# Mutating a minibinder against 50S ribosomal protein L7

The target is 50S ribosomal protein L7 from Oscillospiraceae.

Target sequence: MNDKLLSALSLCRKAGRLKMGGDVVREEIMKGGARLVLLASDAAERTVRQMRFACEEGKVPLRMIPRTMDELWATAGKRYGVFAVCDGGFAKMIAGLLPPEGAETVEQ

Starting binder sequence: SAIAEAVDEFADILRGMGSETADDMADYIKELMADMEDSEEALDELIILVEHIISYVEYEIGELGDRDPRRVRRLRRALRRLRRFLRRLRRMQ

The predicted pose of the binder on its target:
Amino acid sequence: MNDKLLSALSLCRKAGRLKMGGDVVREEIMKGGARLVLLASDAAERTVRQMRFACEEGKVPLRMIPRTMDELWATAGKRYGVFAVCDGGFAKMIAGLLPPEGAETVEQ
Amino acid sequence: SAIAEAVDEFADILRGMGSETADDMADYIKELMADMEDSEEALDELIILVEHIISYVEYEIGELGDRDPRRVRRLRRALRRLRRFLRRLRRMQ
Repeated sequence: MNDKLLSALSLCRKAGRLKMGGDVVREEIMKGGARLVLLASDAAERTVRQMRFACEEGKVPLRMIPRTMDELWATAGKRYGVFAVCDGGFAKMIAGLLPPEGAETVEQ
Repeated sequence: SAIAEAVDEFADILRGMGSETADDMADYIKELMADMEDSEEALDELIILVEHIISYVEYEIGELGDRDPRRVRRLRRALRRLRRFLRRLRRMQ
């Protein structure tokens, strides 16, 4: 089964344009390298809050991925809840594969 | 194999774009598909990758605009090749 979103994330990672993990992502936001920040659907609540603050301060878009950490990259034995896309082209490509932004915001 | 030949052509188009990012994607795609047998699944995966690269190139052209006309011409040439290539892949399905 082919998954367009996972395929795009994999391309982004192998091109060296995907950063993974809370500390690395915060660093990218602070130095201005992050163009889009992504949260796994089951990211820890503390991680979500920390990334909201960082992205607001850094003026970087933040989006939820409709995939769990296990669905994203479970094969290497490591699971990440947060990612930074560090390239405008990949950011647009990936954002276009996500649900409309308004649907998420309405969900309080 | 047909898939191996197609992957080589795709990689050549990517390398013609002249950026480190494009070269990295070409290397990844060849590695990803190196051991895949000719199959409907392999063809479907290749089509998805080509569609992603087309979207990436369209974005890059729009961002450059008039600021780098030589780069835009190079990307437009690649885009034409990618679109023709995608049509061929879809006819193989």

All structures and binding outcomes described here are computed predictions rather than measurements.

## 1. Candidate E60R

Against the starting design, which serves as the first parent, E60R is predicted to bind better. Binder E60, on helix 3, lies close to target D87, placing like charges side by side. The arginine finds no lasting partner on the target, so the gain probably comes from relief of that repulsion. E60R is carried forward.

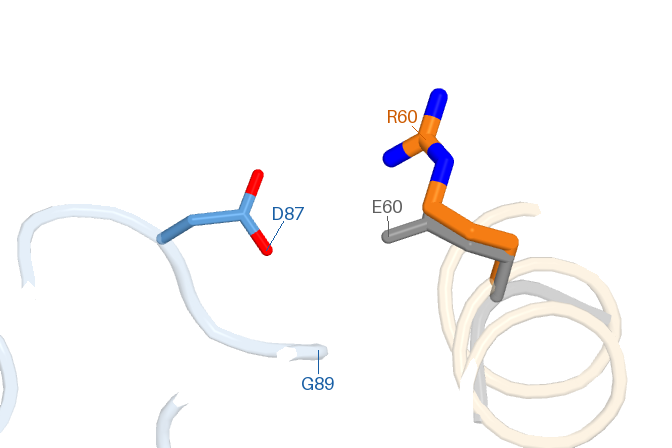
E60R near target D87 and G89, with the old side chain in gray, the new one in orange and target residues in blue. Throughout, dashed lines are the polar contacts of just the one model drawn; only those that persist from model to model count as bonds in the text.

## 2. Candidate E45Y

Relative to the parent, E45Y is predicted to strongly disfavor complex formation. Binder E45, on helix 3, only grazes target S7, yet with tyrosine there the binder cannot be placed reliably. The ring may be too bulky for this polar spot, although so light a contact hardly explains the size of the loss. E45 stays.

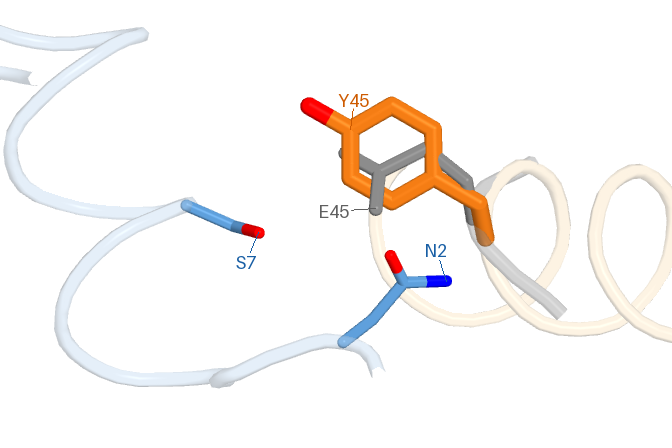
E45Y beside target N2 and S7.

## 3. Candidate D24R

With D24R, the binder is expected to grip the target far better. On helix 2, the short aspartate scarcely reaches target A15, whereas arginine rests against it, plausibly using the nonpolar stretch of its longer side chain. Elsewhere, binder Y56 gains a hydrogen bond to target D87, so part of the benefit may be indirect. This candidate becomes the parent.

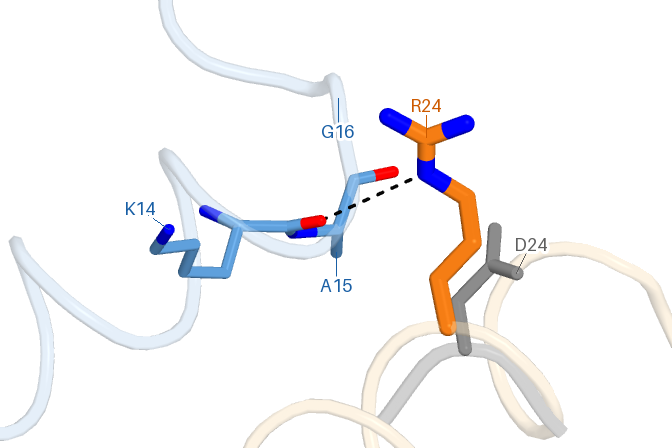
D24R beside target K14, A15 and G16.

## 4. Candidate Y59L

The comparison of Y59L with the parent gives far worse predicted binding. Binder Y59, on helix 3, lies against target G88, G89 and K92 and hydrogen-bonds to target R35. The leucine variant yields no dependable model of the complex. Glycines leave the backbone exposed, and a flat ring probably covers such a surface better than a branched side chain does. The parent is retained.

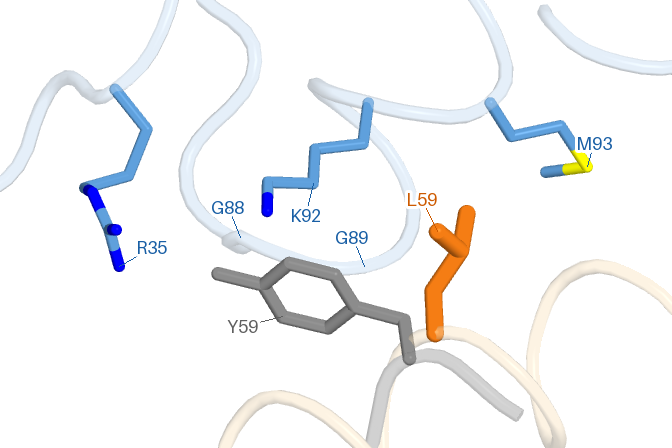
Y59L with target R35, G88, G89, K92 and M93.

## 5. Candidate T21Y+Y56V+R60K

Relative to the parent, T21Y+Y56V+R60K appears in the prediction to hinder association severely. In the parent, T21 on helix 2 hydrogen-bonds to target R17. Binder Y56, on helix 3, bonds to target D87 and covers target G89, F90 and M93, while binder R60 has no persistent contact.

The variant's bound position is uncertain. Valine may be too short for its patch, or the new tyrosine may disrupt the bond to target R17, but these effects cannot be separated. None of the mutations is kept.

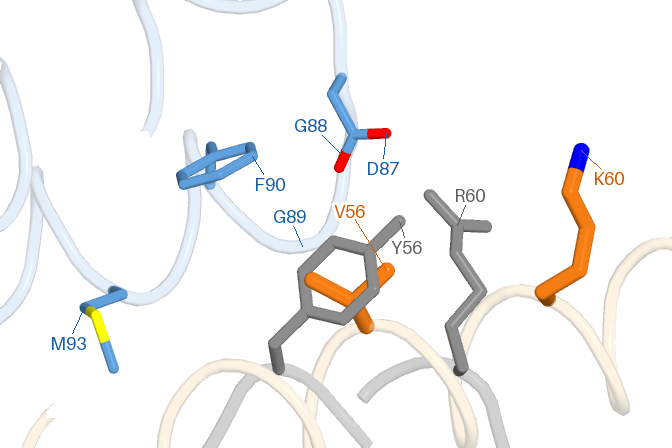
Y56V and R60K with target D87, G88, G89, F90 and M93.

## 6. Candidate R24Y

With R24Y, the modelled grip on the target is far weaker. The arginine's packing against target A15 gives way to a glancing contact with target K14. Binder M25 also leaves target F90, and binder Y56 loses its bond to target D87. Since both aspartate and tyrosine fare poorly here, the position seems to reward flexible reach, positive charge or both. R24 stays.

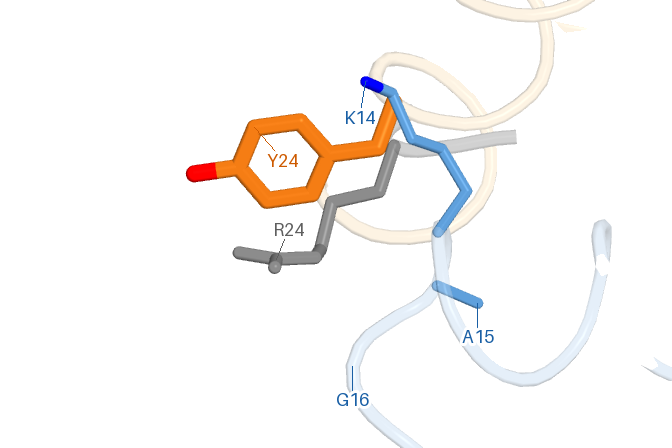
R24Y beside target K14, A15 and G16.

## 7. Candidate D35E+Y56L

Set against the parent, D35E+Y56L comes out better in computed binding. Binder L56 gives up the hydrogen bond to target D87 but still covers target G89, F90 and M93, a nonpolar patch well suited to leucine. Binder position 35, on helix 2, has no regular contact before or after.

Other contacts shift: binder M25 moves from target F90 to A15, binder R24 loses its packing there, and binder E45 gains a hydrogen bond to target S7. Location makes Y56L the likelier cause of the gain, but it is not tested alone. Both mutations enter the parent.

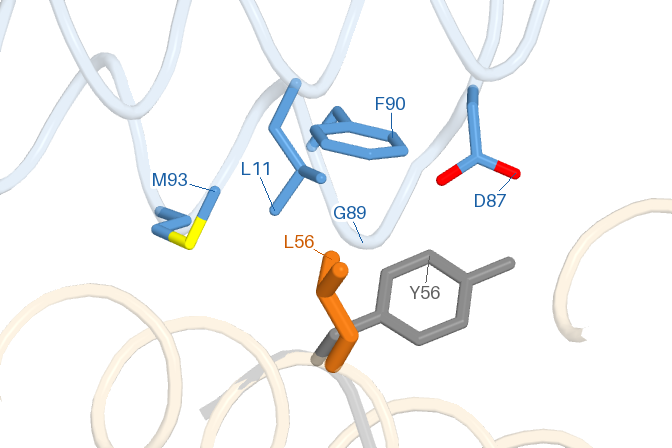
Y56L with target L11, D87, G89, F90 and M93.

## 8. Candidate E45Y

Relative to the new parent, E45Y is predicted to make complex formation far less favorable. Binder E45 now hydrogen-bonds to target N2 and S7, and the tyrosine variant again has no trustworthy placement. A carboxylate is a good acceptor for amide and hydroxyl groups, and the same result in both backgrounds suggests that a large ring fits poorly here. The mutation is dropped.

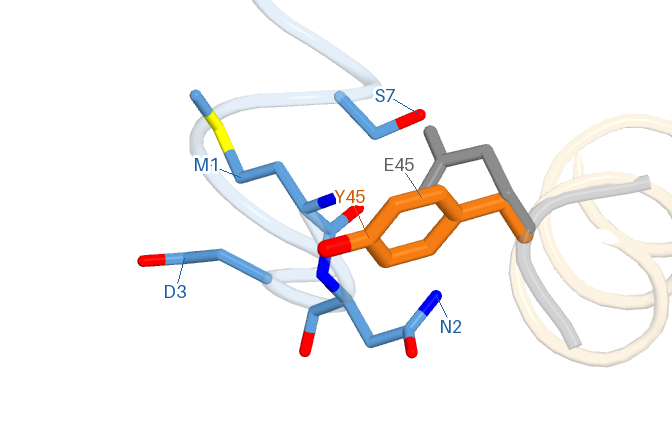
E45Y overlaid on the parent's pose, with target M1, N2, D3 and S7.

## 9. Candidate E45L+H52D

With E45L+H52D, the binder is predicted to hold the target far less well. In the parent, H52 on helix 3 hydrogen-bonds to the backbone of target K4 and nestles among target K4, S7, A8 and M93. No reliable complex emerges for the variant.

Aspartate would put a charge into a partly nonpolar site, and leucine cannot reproduce the bonds from binder E45 to target N2 and S7. Either change could account for the loss, and neither is kept.

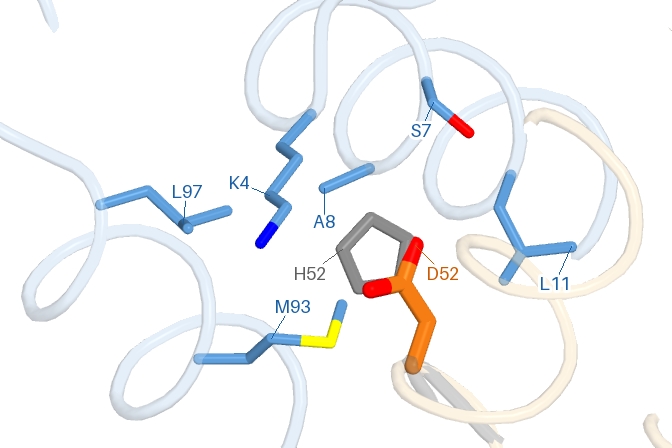
H52D overlaid on the parent's pose, with target K4, S7, A8, L11, M93 and L97.

## 10. Candidate M25S+D44E+S55L

For M25S+D44E+S55L versus the parent, the predicted result is far worse binding. Binder M25, on helix 2, sits against target L11 and A15. On helix 3, binder D44 and S55 only brush target N2 and M93, respectively.

The variant has no well-defined bound arrangement. Replacing a hydrophobic contact with a small polar serine is a plausible cause, although the other mutations may contribute. The parent is unchanged.

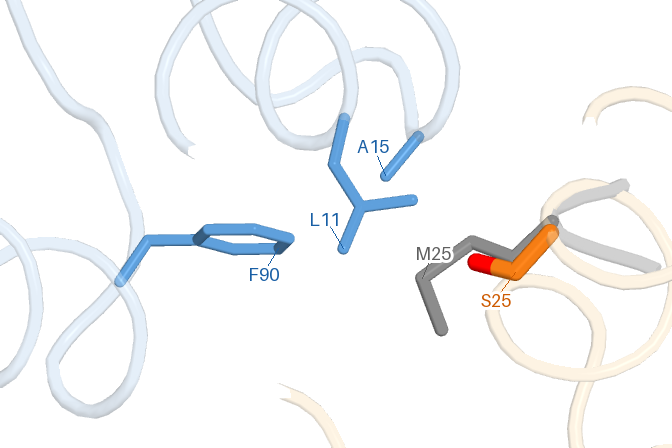
M25S overlaid on the parent's pose, with target L11, A15 and F90.

## 11. Candidate E41Y+I53V+F85L

Relative to the parent, E41Y+I53V+F85L is predicted to favor complex formation. Binder E41, on helix 3, hydrogen-bonds to the backbone of target M1. Tyrosine trades this bond for packing against target M1 and N2, while its own backbone keeps a bond to N2.

Binder position 53, on the same helix, only skims target L11 either way, and binder position 85, on helix 4, makes no sustained contact. Binder R24 also replaces M25 against target A15. The ring's broader surface may help, but no single mutation can take the credit. All three are carried forward.

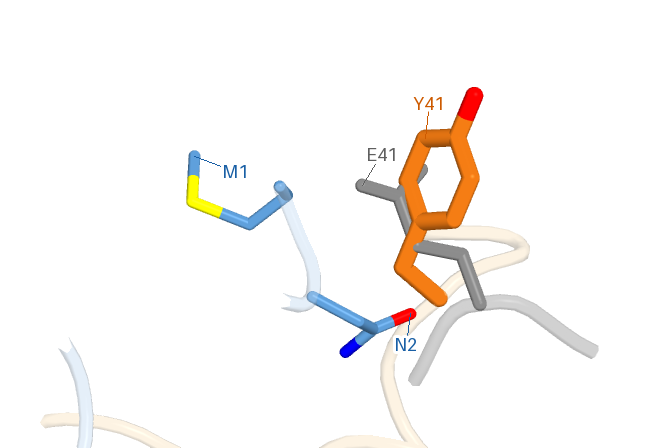
E41Y beside target M1 and N2.

## 12. Candidate Y28G

With Y28G, the binder is expected to grip the target about as well as before. Binder Y28, on helix 2, spreads over target S10, L11 and K14, whereas glycine keeps only a faint contact with K14. Neighbors may compensate, since binder M25 now reaches target A15 and F90, and binder I29 meets target L11. A well-packed residue is therefore not always indispensable. With no gain, the parent keeps Y28.

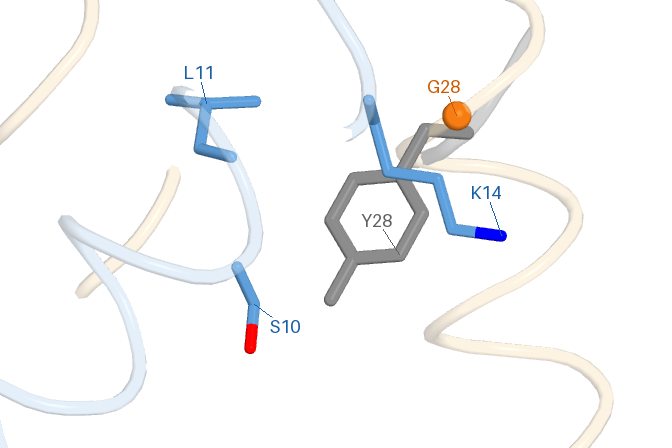
Y28G beside target S10, L11 and K14.

## 13. Candidate M25W+Y41K+I48E

Compared with the parent, M25W+Y41K+I48E gives far worse computed binding. Each mutation alters a packing residue: binder M25 meets target L11, binder Y41 meets target M1 and N2, and binder I48, on helix 3, meets target N2 and K4.

The prediction does not settle on a bound structure. Tryptophan may crowd its site, and the charged replacements may pack poorly, but the individual contributions are unknown. The candidate is set aside.

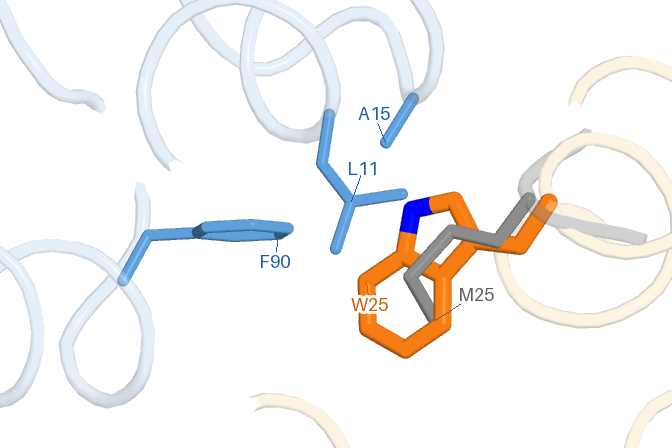
M25W overlaid on the parent's pose, with target L11, A15 and F90.

## 14. Candidate E51R

Relative to the parent, E51R seems to leave predicted complex formation essentially unaffected. Binder E51, on helix 3, forms a salt bridge with target K4 in the starting design but has only a marginal contact with it in this parent. Arginine makes no stable contact, and the tolerated charge reversal suggests that the pairing matters little here. E51 is retained.

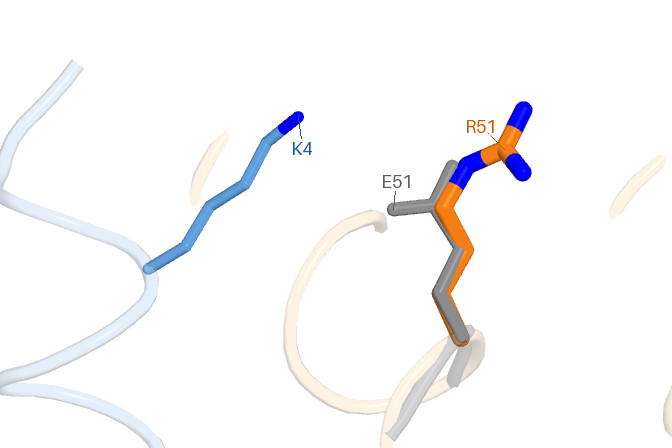
E51R beside target K4.

## 15. Candidate M25F

With M25F, the binder's modelled grip is weaker. Phenylalanine keeps methionine's contact with target L11 and adds target A15 and F90, and binder H52 also reaches target L11. However, binder T21 loses its bond to target R17, binder R24 leaves target A15, and binder Y28 leaves target S10. The rigid ring may gain local packing at the cost of how the rest of helix 2 sits. M25 stays.

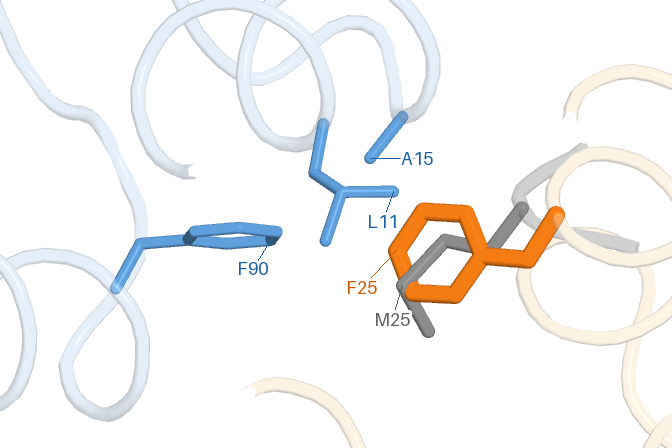
M25F beside target L11, A15 and F90.

## 16. Candidate Y59S

Against the parent, Y59S is far worse in predicted binding. Binder Y59 still covers target G88, G89 and K92, though it no longer bonds to target R35, and the serine variant cannot be positioned with confidence. Neither a small hydroxyl-bearing residue nor the earlier leucine substitutes for tyrosine, which points to the importance of the ring. Y59 stays.

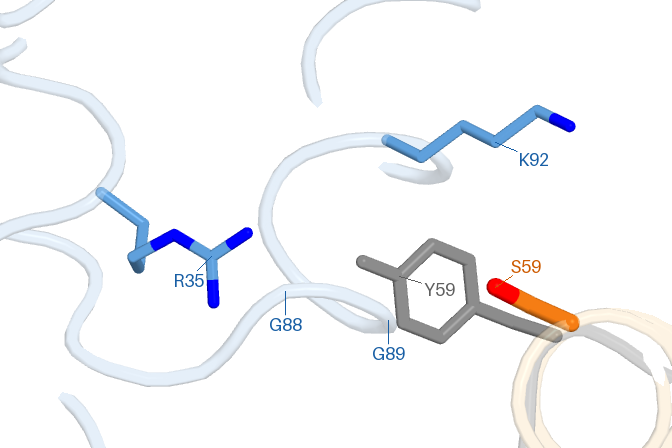
Y59S overlaid on the parent's pose, with target R35, G88, G89 and K92.

## 17. Candidate T21L+H52I+Y59G

Relative to the parent, T21L+H52I+Y59G is expected to greatly weaken association. Binder L21 touches target R17 without threonine's hydrogen bond. Binder I52 still fits among target K4, S7, A8 and M93 but lacks histidine's bond to the K4 backbone, and binder G59 loses the tyrosine's contacts.

A new hydrogen bond from binder R24 to the backbone of target A15 and a salt bridge from binder E51 to target K4 do not compensate. Earlier results make Y59G a likely contributor, while the cost of the other mutations is unresolved. None is kept.

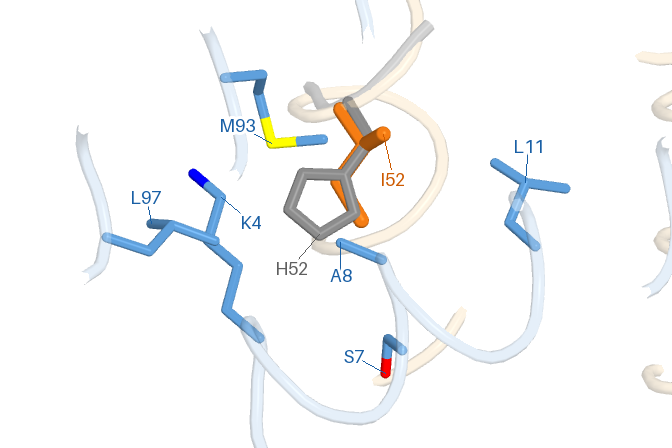
H52I with target K4, S7, A8, L11, M93 and L97.

## 18. Candidate Y41P

With Y41P, the predicted grip is about the same. Proline gives up the packing on target M1 and N2 and the backbone hydrogen bond, retaining only a light touch on N2. The contacts do not explain this tolerance, which cautions against crediting tyrosine alone for candidate 11. The parent keeps Y41.

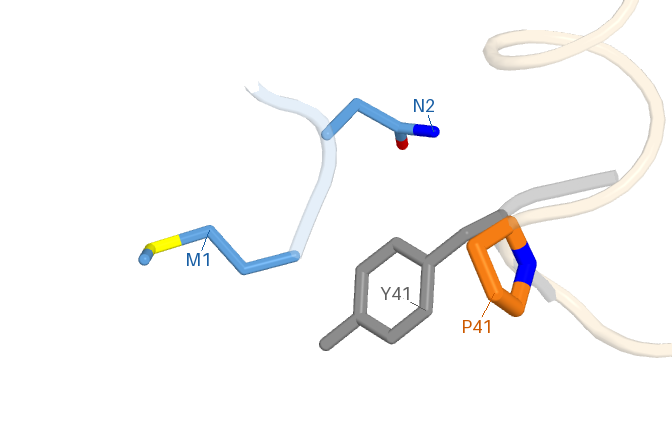
Y41P beside target M1 and N2.

## The final design and what the target favors

The best design is candidate 11, which carries D24R+D35E+E41Y+I53V+Y56L+E60R+F85L. It is predicted to bind far better than the start, with a confidently modelled interface.

Final binder sequence: SAIAEAVDEFADILRGMGSETADRMADYIKELMAEMEDSEYALDELIILVEHVISLVEYRIGELGDRDPRRVRRLRRALRRLRRLLRRLRRMQ

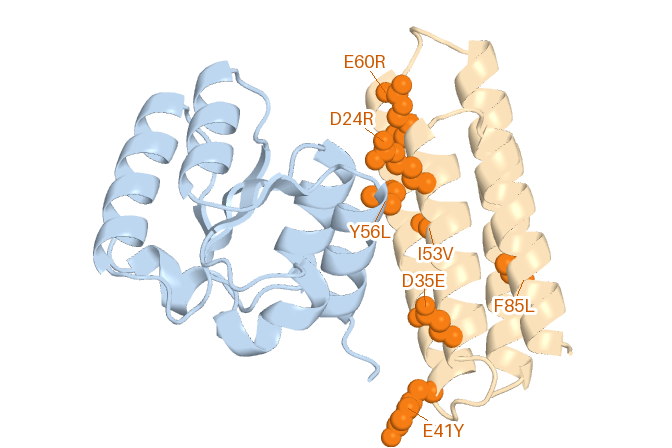
The final complex, with the target in pale blue, the binder in pale orange and side chains that differ from the start as orange spheres.

The predictions favor an interface built on binder helices 2 and 3. Single mutations give the clearest preferences: tyrosine at 59 over target G88, G89 and K92, arginine at 24 beside target A15, glutamate at 45 near target N2 and S7, and flexible methionine at 25 against target L11.

Combined mutations give less certain support for leucine at 56 on target G89, F90 and M93, isoleucine at 48 against target N2 and K4, and hydrogen bonds from binder T21 to target R17 and from binder H52 to the target K4 backbone. Binder positions 28, 41 and 51 each tolerate a drastic substitution.

The predictions argue against a negative charge at binder position 60 near target D87, aromatic rings at binder positions 24, 25 and 45, and removal of the ring at 59.